Sequence changes in a nanobody against a bacterial DNA binding HTH domain-containing protein

The target is a DNA binding HTH domain-containing protein from bacteria.

Target sequence, possibly a single domain: MPPIAKDRIERAARIYASNHDAGSALGIAPGSFSRLCRRYGIETPQARKRRQRSEWTQDHFSLHNREEQ

Starting nanobody, numbered sequentially rather than by an antibody scheme: QVQLVESGGGLVQAGGSLRLSCAVSGRTLSIDAVGWFRQAPGKEREFVAGIFTDDNETYVADSAKGRFTISRDNAKNSVYLQMDSLKPEDTALYYCAARGVGVVGPYYDPSAYDYWGQGTQVTVSS

Computed backbone of the complex, before any changes:
Amino acid sequence: MPPIAKDRIERAARIYASNHDAGSALGIAPGSFSRLCRRYGIETPQARKRRQRSEWTQDHFSLHNREEQ
Amino acid sequence: QVQLVESGGGLVQAGGSLRLSCAVSGRTLSIDAVGWFRQAPGKEREFVAGIFTDDNETYVADSAKGRFTISRDNAKNSVYLQMDSLKPEDTALYYCAARGVGVVGPYYDPSAYDYWGQGTQVTVSS
């Protein structure tokens, strides 16, 4: 059985803005935190930030294309 | 949006080596991870190795640990699978797959991957 319940990992990933802070809250290294998330299929804070930046870039590109119509 | 092209498959004797390549093109900034899967006739696709793009952390299936290495060349948008100490049971069609940013699911689950190549055949003779 894993020493840290999936629910705790999932909440930490949701609450904290970084893998470092989420790991610290659980008493584990950021690398250990990210590996657990990836095994369970949980989006890490770092991956969430990348997704949010990608969405902002896509929104900006879409507005530019609309103006050229 | 994302295209994957595998190369490097072939016929090799047991104990030999092959290096597979996966060229990733299109909207590559939207990719969270690239993985290699394989499927032998009559079997389900299984995870072989994967790499996440944000930190280059790698994951290797137990059946391949110590023999296969995944690596990434960011400048060439390519992912490689170095396969050493090949065995006849490694014979399969090898697929490169990519998962988009925001996709949910464990790294080893084929359903967590949005984009798939056509596959490259690896045949290991005894």
């Amino acid at each position: 059985m894993p020493p840290i319940a999936k629910d705790r990992i999932e909440r930490a990933a949701r609450i904290y803005a970084s893998n470092h802070d989420a790991g610290s809250a659980l008493g584990i290294a950021p690398g250990s935190f990210s590996r657990l998330c990836r095994r369970y299929g949980i989006e890490t804070p770092q991956a969430r930030k990348r997704r949010q930046r990608s969405e902002w870039t896509q929104d900006h590109f879409s507005l530019h294309n609309r103006e050229e119509q | 949006q994302v295209q994957l092209v595998e190369s490097g498959g072939g016929l090799v004797q047991a104990g030999g080596s092959l290096r597979l390549s996966c060229a990733v093109s299109g909207r590559t900034l939207s990719i969270d991870a690239v993985g290699w899967f394989r499927q032998a006739p009559g079997k389900e696709r299984e995870f072989v190795a994967g790499i996440f793009t944000d930190d280059n952390e790698t994951y290797v299936a137990d059946s391949a640990k110590g023999r296969f290495t995944i690596s990434r060349d960011n400048a060439k948008n390519s992912v490689y699978l170095q396969m050493d100490s090949l065995k006849p049971e490694d014979t399969a069609l090898y697929y490169c797959a990519a998962r988009g940013v925001g996709v949910v699911g464990p790294y080893y689950d084929p359903s967590a991957y949005d984009y798939w190549g056509q596959g490259t055949q690896v045949t290991v003779s005894s």

All structures and effects on binding described here come from computation, not from measurement.

For the candidate with Y to E at position 107, in CDR3, the predicted strength of binding shrinks sharply. In the starting design, binder Y107 rests against target R38 and R39 and shares a backbone hydrogen bond with R38. With glutamate, the binder cannot be placed reliably on the target. An acid might seem suited to arginines, but the broad aromatic ring probably matters more here. The starting design remains the baseline.

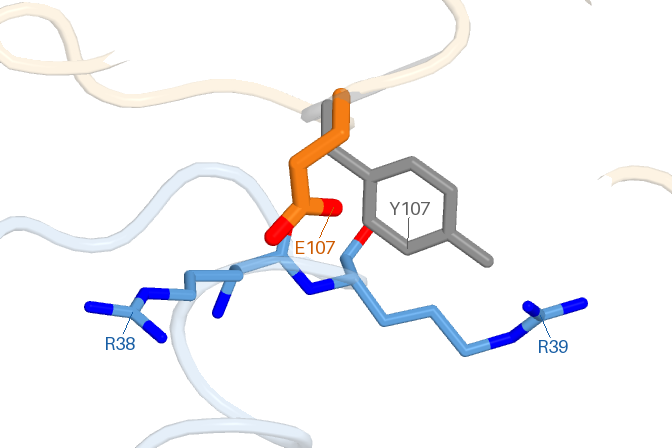
Y to E at position 107, overlaid on the baseline pose, with the old side chain gray, the new one orange and target R38 and R39 blue. Each close-up shows one of several predicted models, with close polar atoms joined by dashes; the text follows the consensus of the predictions, so the two can differ.

In a word, the predicted effect of S to T at position 30, in CDR1, is neutral. Binder S30 has no stable contact with the target, and threonine only grazes target Q58. The extra methyl group apparently adds too little to matter, and the baseline keeps serine.

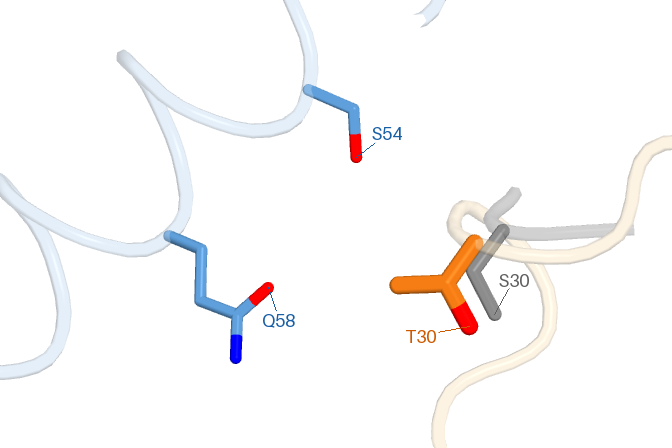
S to T at position 30, with target S54 and Q58.

Following S to Y at position 30, predicted affinity stays about level with the baseline. The tyrosine ring lies against target S54, a contact that serine lacks, yet brings no clear benefit. This suggests a tolerant position at the rim of the interface. The change is not kept.

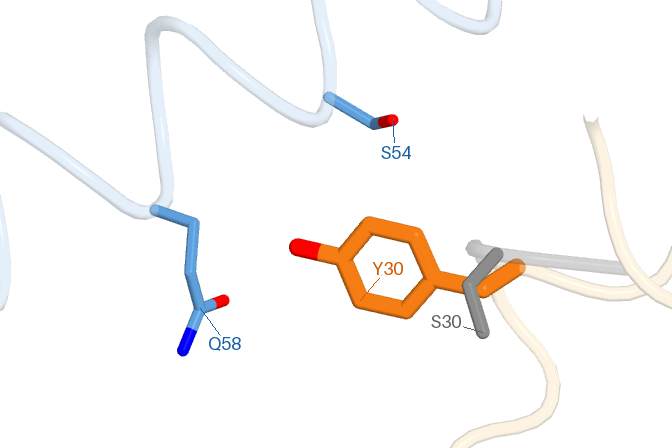
S to Y at position 30, with target S54 and Q58.

Following R to T at position 27 and G to P at position 102, the binder is predicted to bind more weakly. In CDR1, position 27 loses a faint contact with target Q58. In CDR3, proline presses against target R51, where glycine only brushes E43 and R51, and binder V103 gains contact with E43. However, binder D54 loses its hydrogen bond to target Q46. The rigid proline may shift the binder, although neither change is tested alone. Both are discarded.

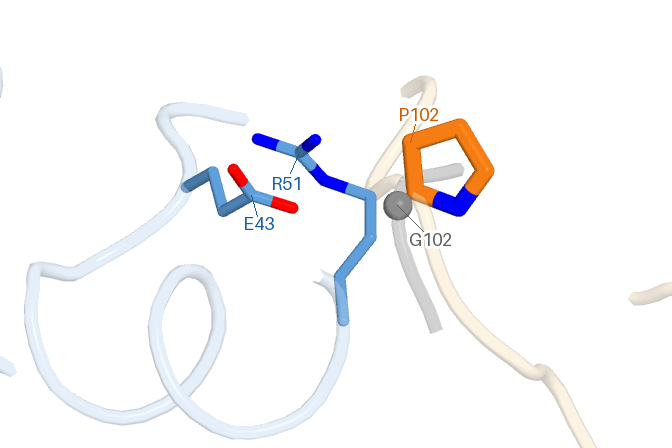
G to P at position 102, with target E43 and R51.

When G to A at position 102 and Y to L at position 108 are introduced into the baseline, modelled binding declines steeply. Both CDR3 residues start with only marginal contacts, G102 with target E43 and R51, and Y108 with target R39. The candidate has no dependable binding geometry, which such light contacts do not explain. An altered loop shape is one possibility. The baseline is unchanged.

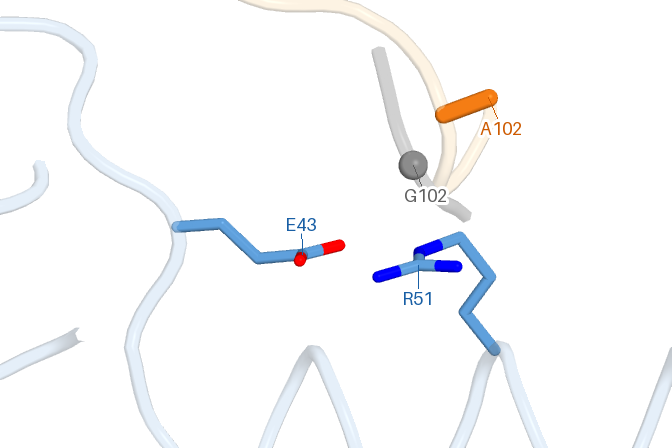
G to A at position 102, overlaid on the baseline pose, with target E43 and R51.

For the candidate with V to L at position 104 and G to R at position 105, both in CDR3, the predicted strength of binding grows. Valine only skims target G41, whereas the longer leucine settles against target E43. Arginine, like the glycine it replaces, hardly reaches target R38 and G41. Elsewhere, binder P106 gains contact with target R39, while binder D32 loses its salt bridge to target R50. Closer CDR3 packing plausibly outweighs that loss, though the credit cannot be divided between the changes. Both enter the baseline.

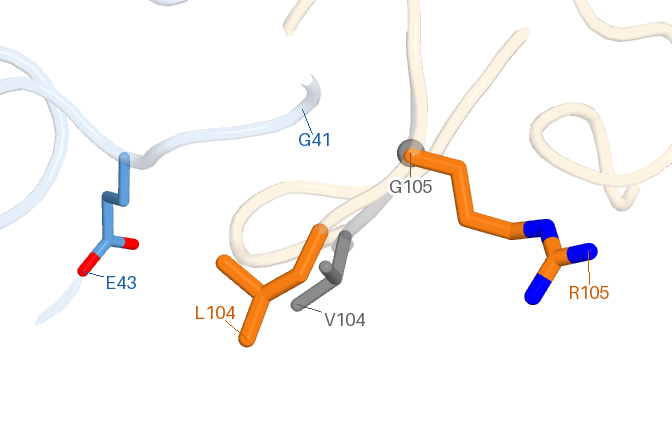
V to L at position 104 and G to R at position 105, with target G41 and E43.

In brief, the prediction for F to I at position 52 with D to A at position 54 is much worse. In the baseline, these CDR2 residues converge on target R38, F52 through packing and D54 through a salt bridge. D54 also hydrogen bonds to target Q46 and lies against R50. The candidate yields no convincing complex, probably because R38 loses an aromatic neighbour and a countercharge at once. Neither change is kept.

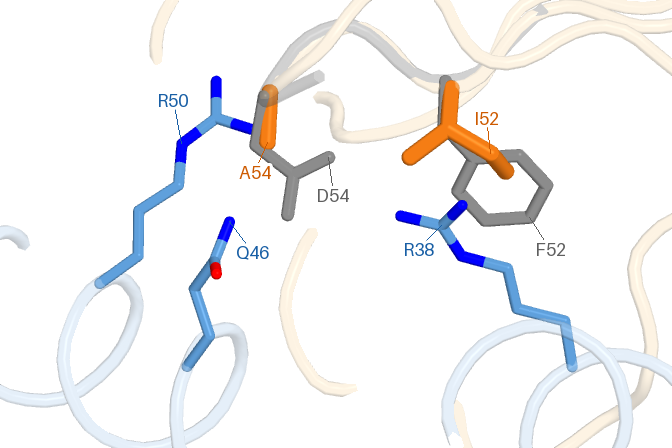
F to I at position 52 and D to A at position 54, overlaid on the baseline pose, with target R38, Q46 and R50.

Computed affinity following F to S at position 52 and L to R at position 104 decreases greatly relative to the baseline. Serine removes the ring that meets target R38, and arginine replaces the leucine beside target E43. Although arginine could in principle pair with E43, no reliable bound arrangement emerges. Either change could be responsible, and the baseline stands.

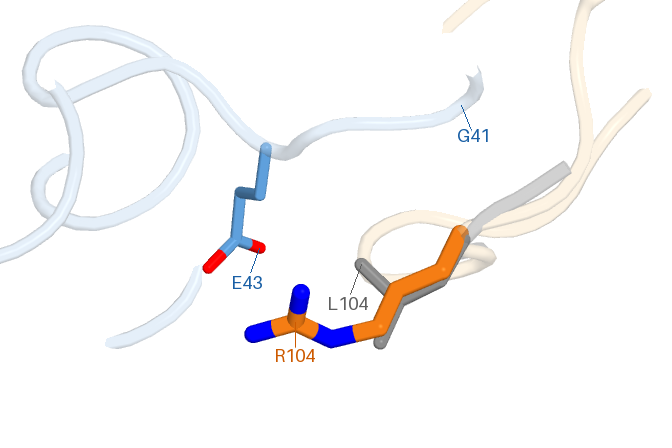
L to R at position 104, overlaid on the baseline pose, with target G41 and E43.

Following P to T at position 106, the binder is expected to bind more weakly. Proline sits against target R39, while threonine instead hydrogen bonds to the backbone of R38 and R39. At the same time, backbone hydrogen bonds disappear between binder Y107 and target R38 and between binder I31 and target R50. The proline ring may hold CDR3 in a shape that seats the rest of the binder. P106 is retained.

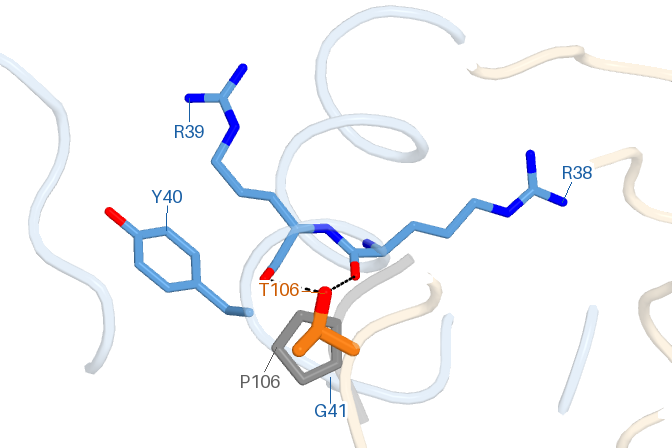
P to T at position 106, with target R38, R39, Y40 and G41.

When F to W at position 52 and G to N at position 102 are introduced into the baseline, predicted binding declines severely. F52 contacts target R38 and G102 lies at the edge of target E43 and R51, but the candidate has no well-defined position on the target. Tryptophan may be too bulky despite being aromatic, or position 102 may need the smallness and flexibility of glycine. Both changes are dropped.

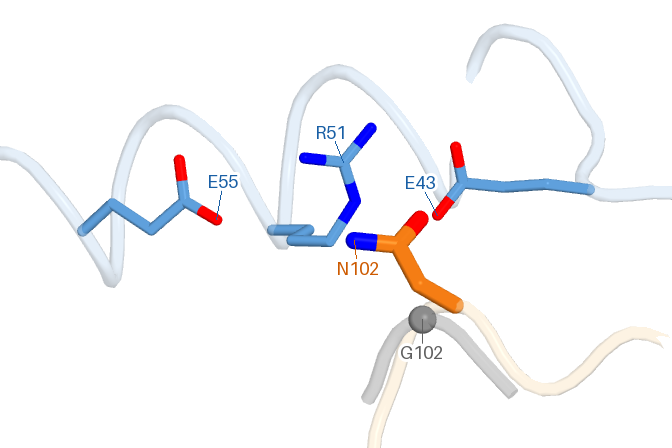
G to N at position 102, overlaid on the baseline pose, with target E43, R51 and E55.

For the candidate with L to E at position 29 and E to D at position 57, the computed strength of binding grows. In CDR1, leucine grazes target R50 and S54, and glutamate grazes only R50. In CDR2, the shorter aspartate preserves the salt bridge to target R35, while binder D54 ceases to lie against R50. These contacts do not account for the gain, although added negative charge near an arginine-rich surface may help. The pair is carried forward as the new baseline.

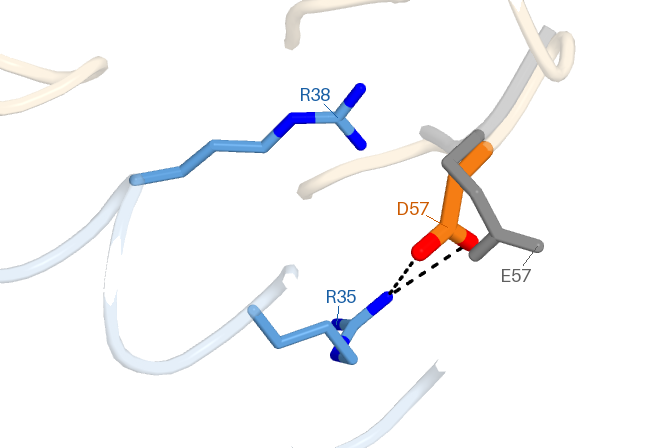
E to D at position 57, with target R35 and R38.

Summed up in a word, the prediction for Y to D at position 108 is worse. Tyrosine touches target R39 only lightly, and aspartate makes no lasting contact despite its complementary charge. Binder P106 also comes away from R39, which suggests that Y108 helps indirectly by supporting CDR3. The baseline keeps tyrosine.

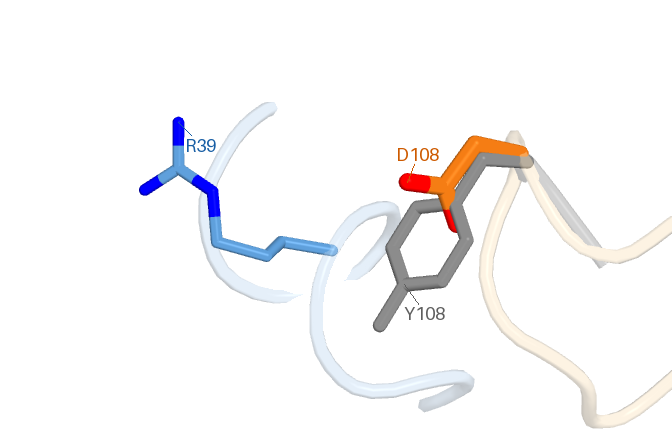
Y to D at position 108, with target R39.

Predicted affinity following V to L at position 101, with the baseline as reference, increases. In the baseline, this CDR3 valine rests on target R51, whereas leucine spans both R50 and R51. Binder E29 also gains a backbone hydrogen bond to R50. The longer hydrophobic side chain probably covers the nonpolar stems of these arginines more fully. L101 joins the baseline.

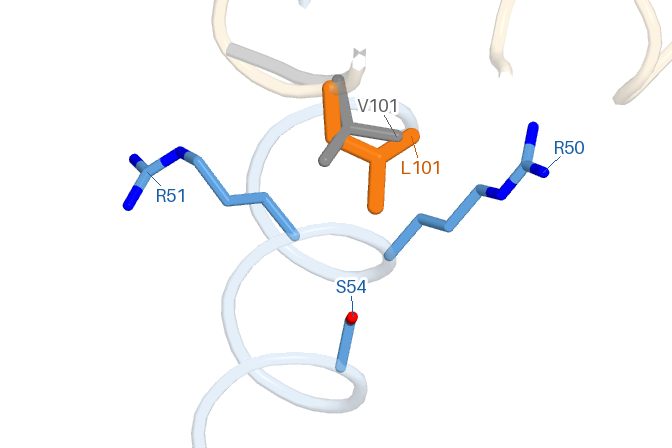
V to L at position 101, with target R50, R51 and S54.

Following L to M at position 104 and P to L at position 106, the binder is predicted to bind far more weakly. L104 and P106 fit against target E43 and R39, respectively, and their replacements give no trustworthy complex despite being hydrophobic. Losing the constraint of proline would be consistent with the threonine result, but methionine may also contribute. Neither change is adopted.

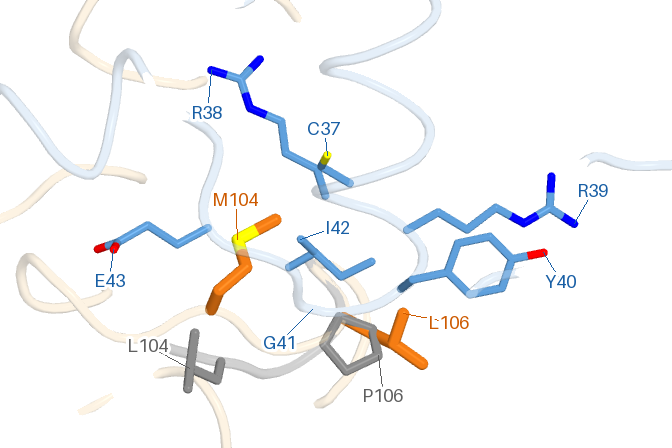
L to M at position 104 and P to L at position 106, overlaid on the baseline pose, with target residues C37 through E43.

When F to Q at position 52 and Y to V at position 59 are introduced into the baseline, modelled binding declines sharply. Both CDR2 rings lie against target R38, and Y59 also hydrogen bonds to it and contacts target R35. Without them, the placement of the binder becomes uncertain, plausibly because the aromatic surroundings of R38 are stripped back. The baseline stays as it is.

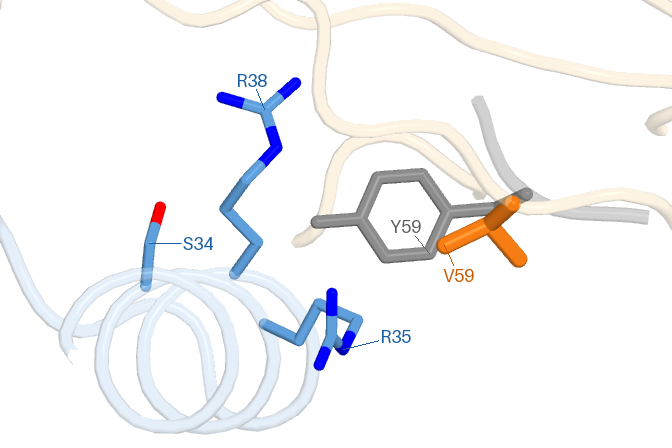
Y to V at position 59, with target S34, R35 and R38.

For the candidate with Y to D at position 59 and P to Q at position 106, the predicted strength of binding shrinks greatly. Position 59 trades its contacts with target R35 and R38 for a salt bridge to R39, and position 106 moves from target R39 to Y40. Binder D57 gains a salt bridge to R38, and binder Y108 a hydrogen bond to the R39 backbone. Meanwhile, binder D54, T58 and Y107 lose their hydrogen bonds to target Q46, R35 and R38, respectively. The interface appears to slip into a poorer fit that the new charge pairs cannot offset. Both changes are discarded.

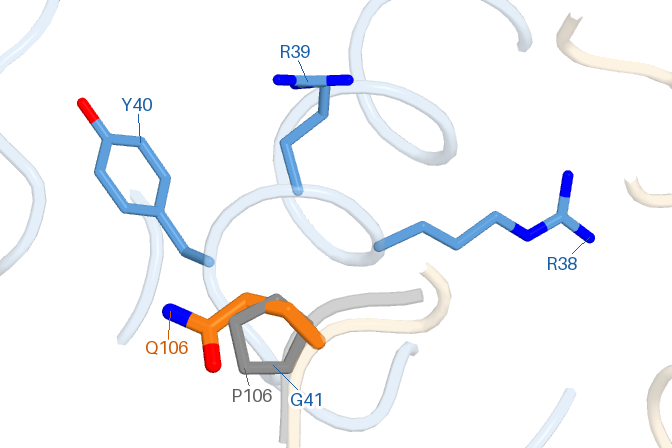
P to Q at position 106, with target R38, R39, Y40 and G41.

The best design overall carries E29, D57, L101, L104 and R105. It is predicted to bind far better than the starting nanobody, and its interface is modelled with confidence.

Final sequence: QVQLVESGGGLVQAGGSLRLSCAVSGRTESIDAVGWFRQAPGKEREFVAGIFTDDNDTYVADSAKGRFTISRDNAKNSVYLQMDSLKPEDTALYYCAARGLGVLRPYYDPSAYDYWGQGTQVTVSS

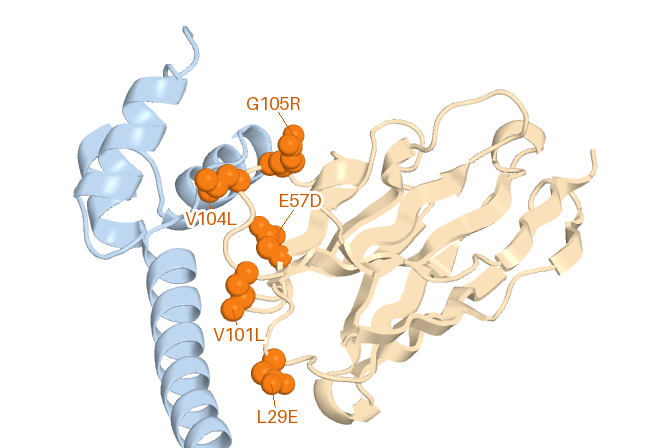
The final complex, with the target pale blue, the binder pale orange and the side chains that differ from the start as orange spheres.

The predictions favor a binder that meets this target's helical arginines with both acids and packing surfaces. Target R38 is central, flanked by the binder's aromatic F52, Y59 and Y107 and its acidic D54 and D55. Binder D57 pairs with target R35, supported by the T58 backbone, while binder T53 and the backbones of E29 and I31 hydrogen bond to target R50. In CDR3, the predictions favor leucine at 101 against target R50 and R51, proline at 106 against target R39, and a supporting tyrosine at 108. Binder L104, against target E43, is favored together with R105, as E29 is with D57, though neither pair is separated.

The predictions disfavor exchanging Y107 or Y108 for an acid, even beside an arginine. Every candidate that replaces binder F52, Y59, G102 or P106 also fares worse, although only P106 is changed alone. Threonine or tyrosine at binder position 30 offers little, and new contacts appear not to be worth gaining when they displace the existing hydrogen bonds to target R38 or Q46.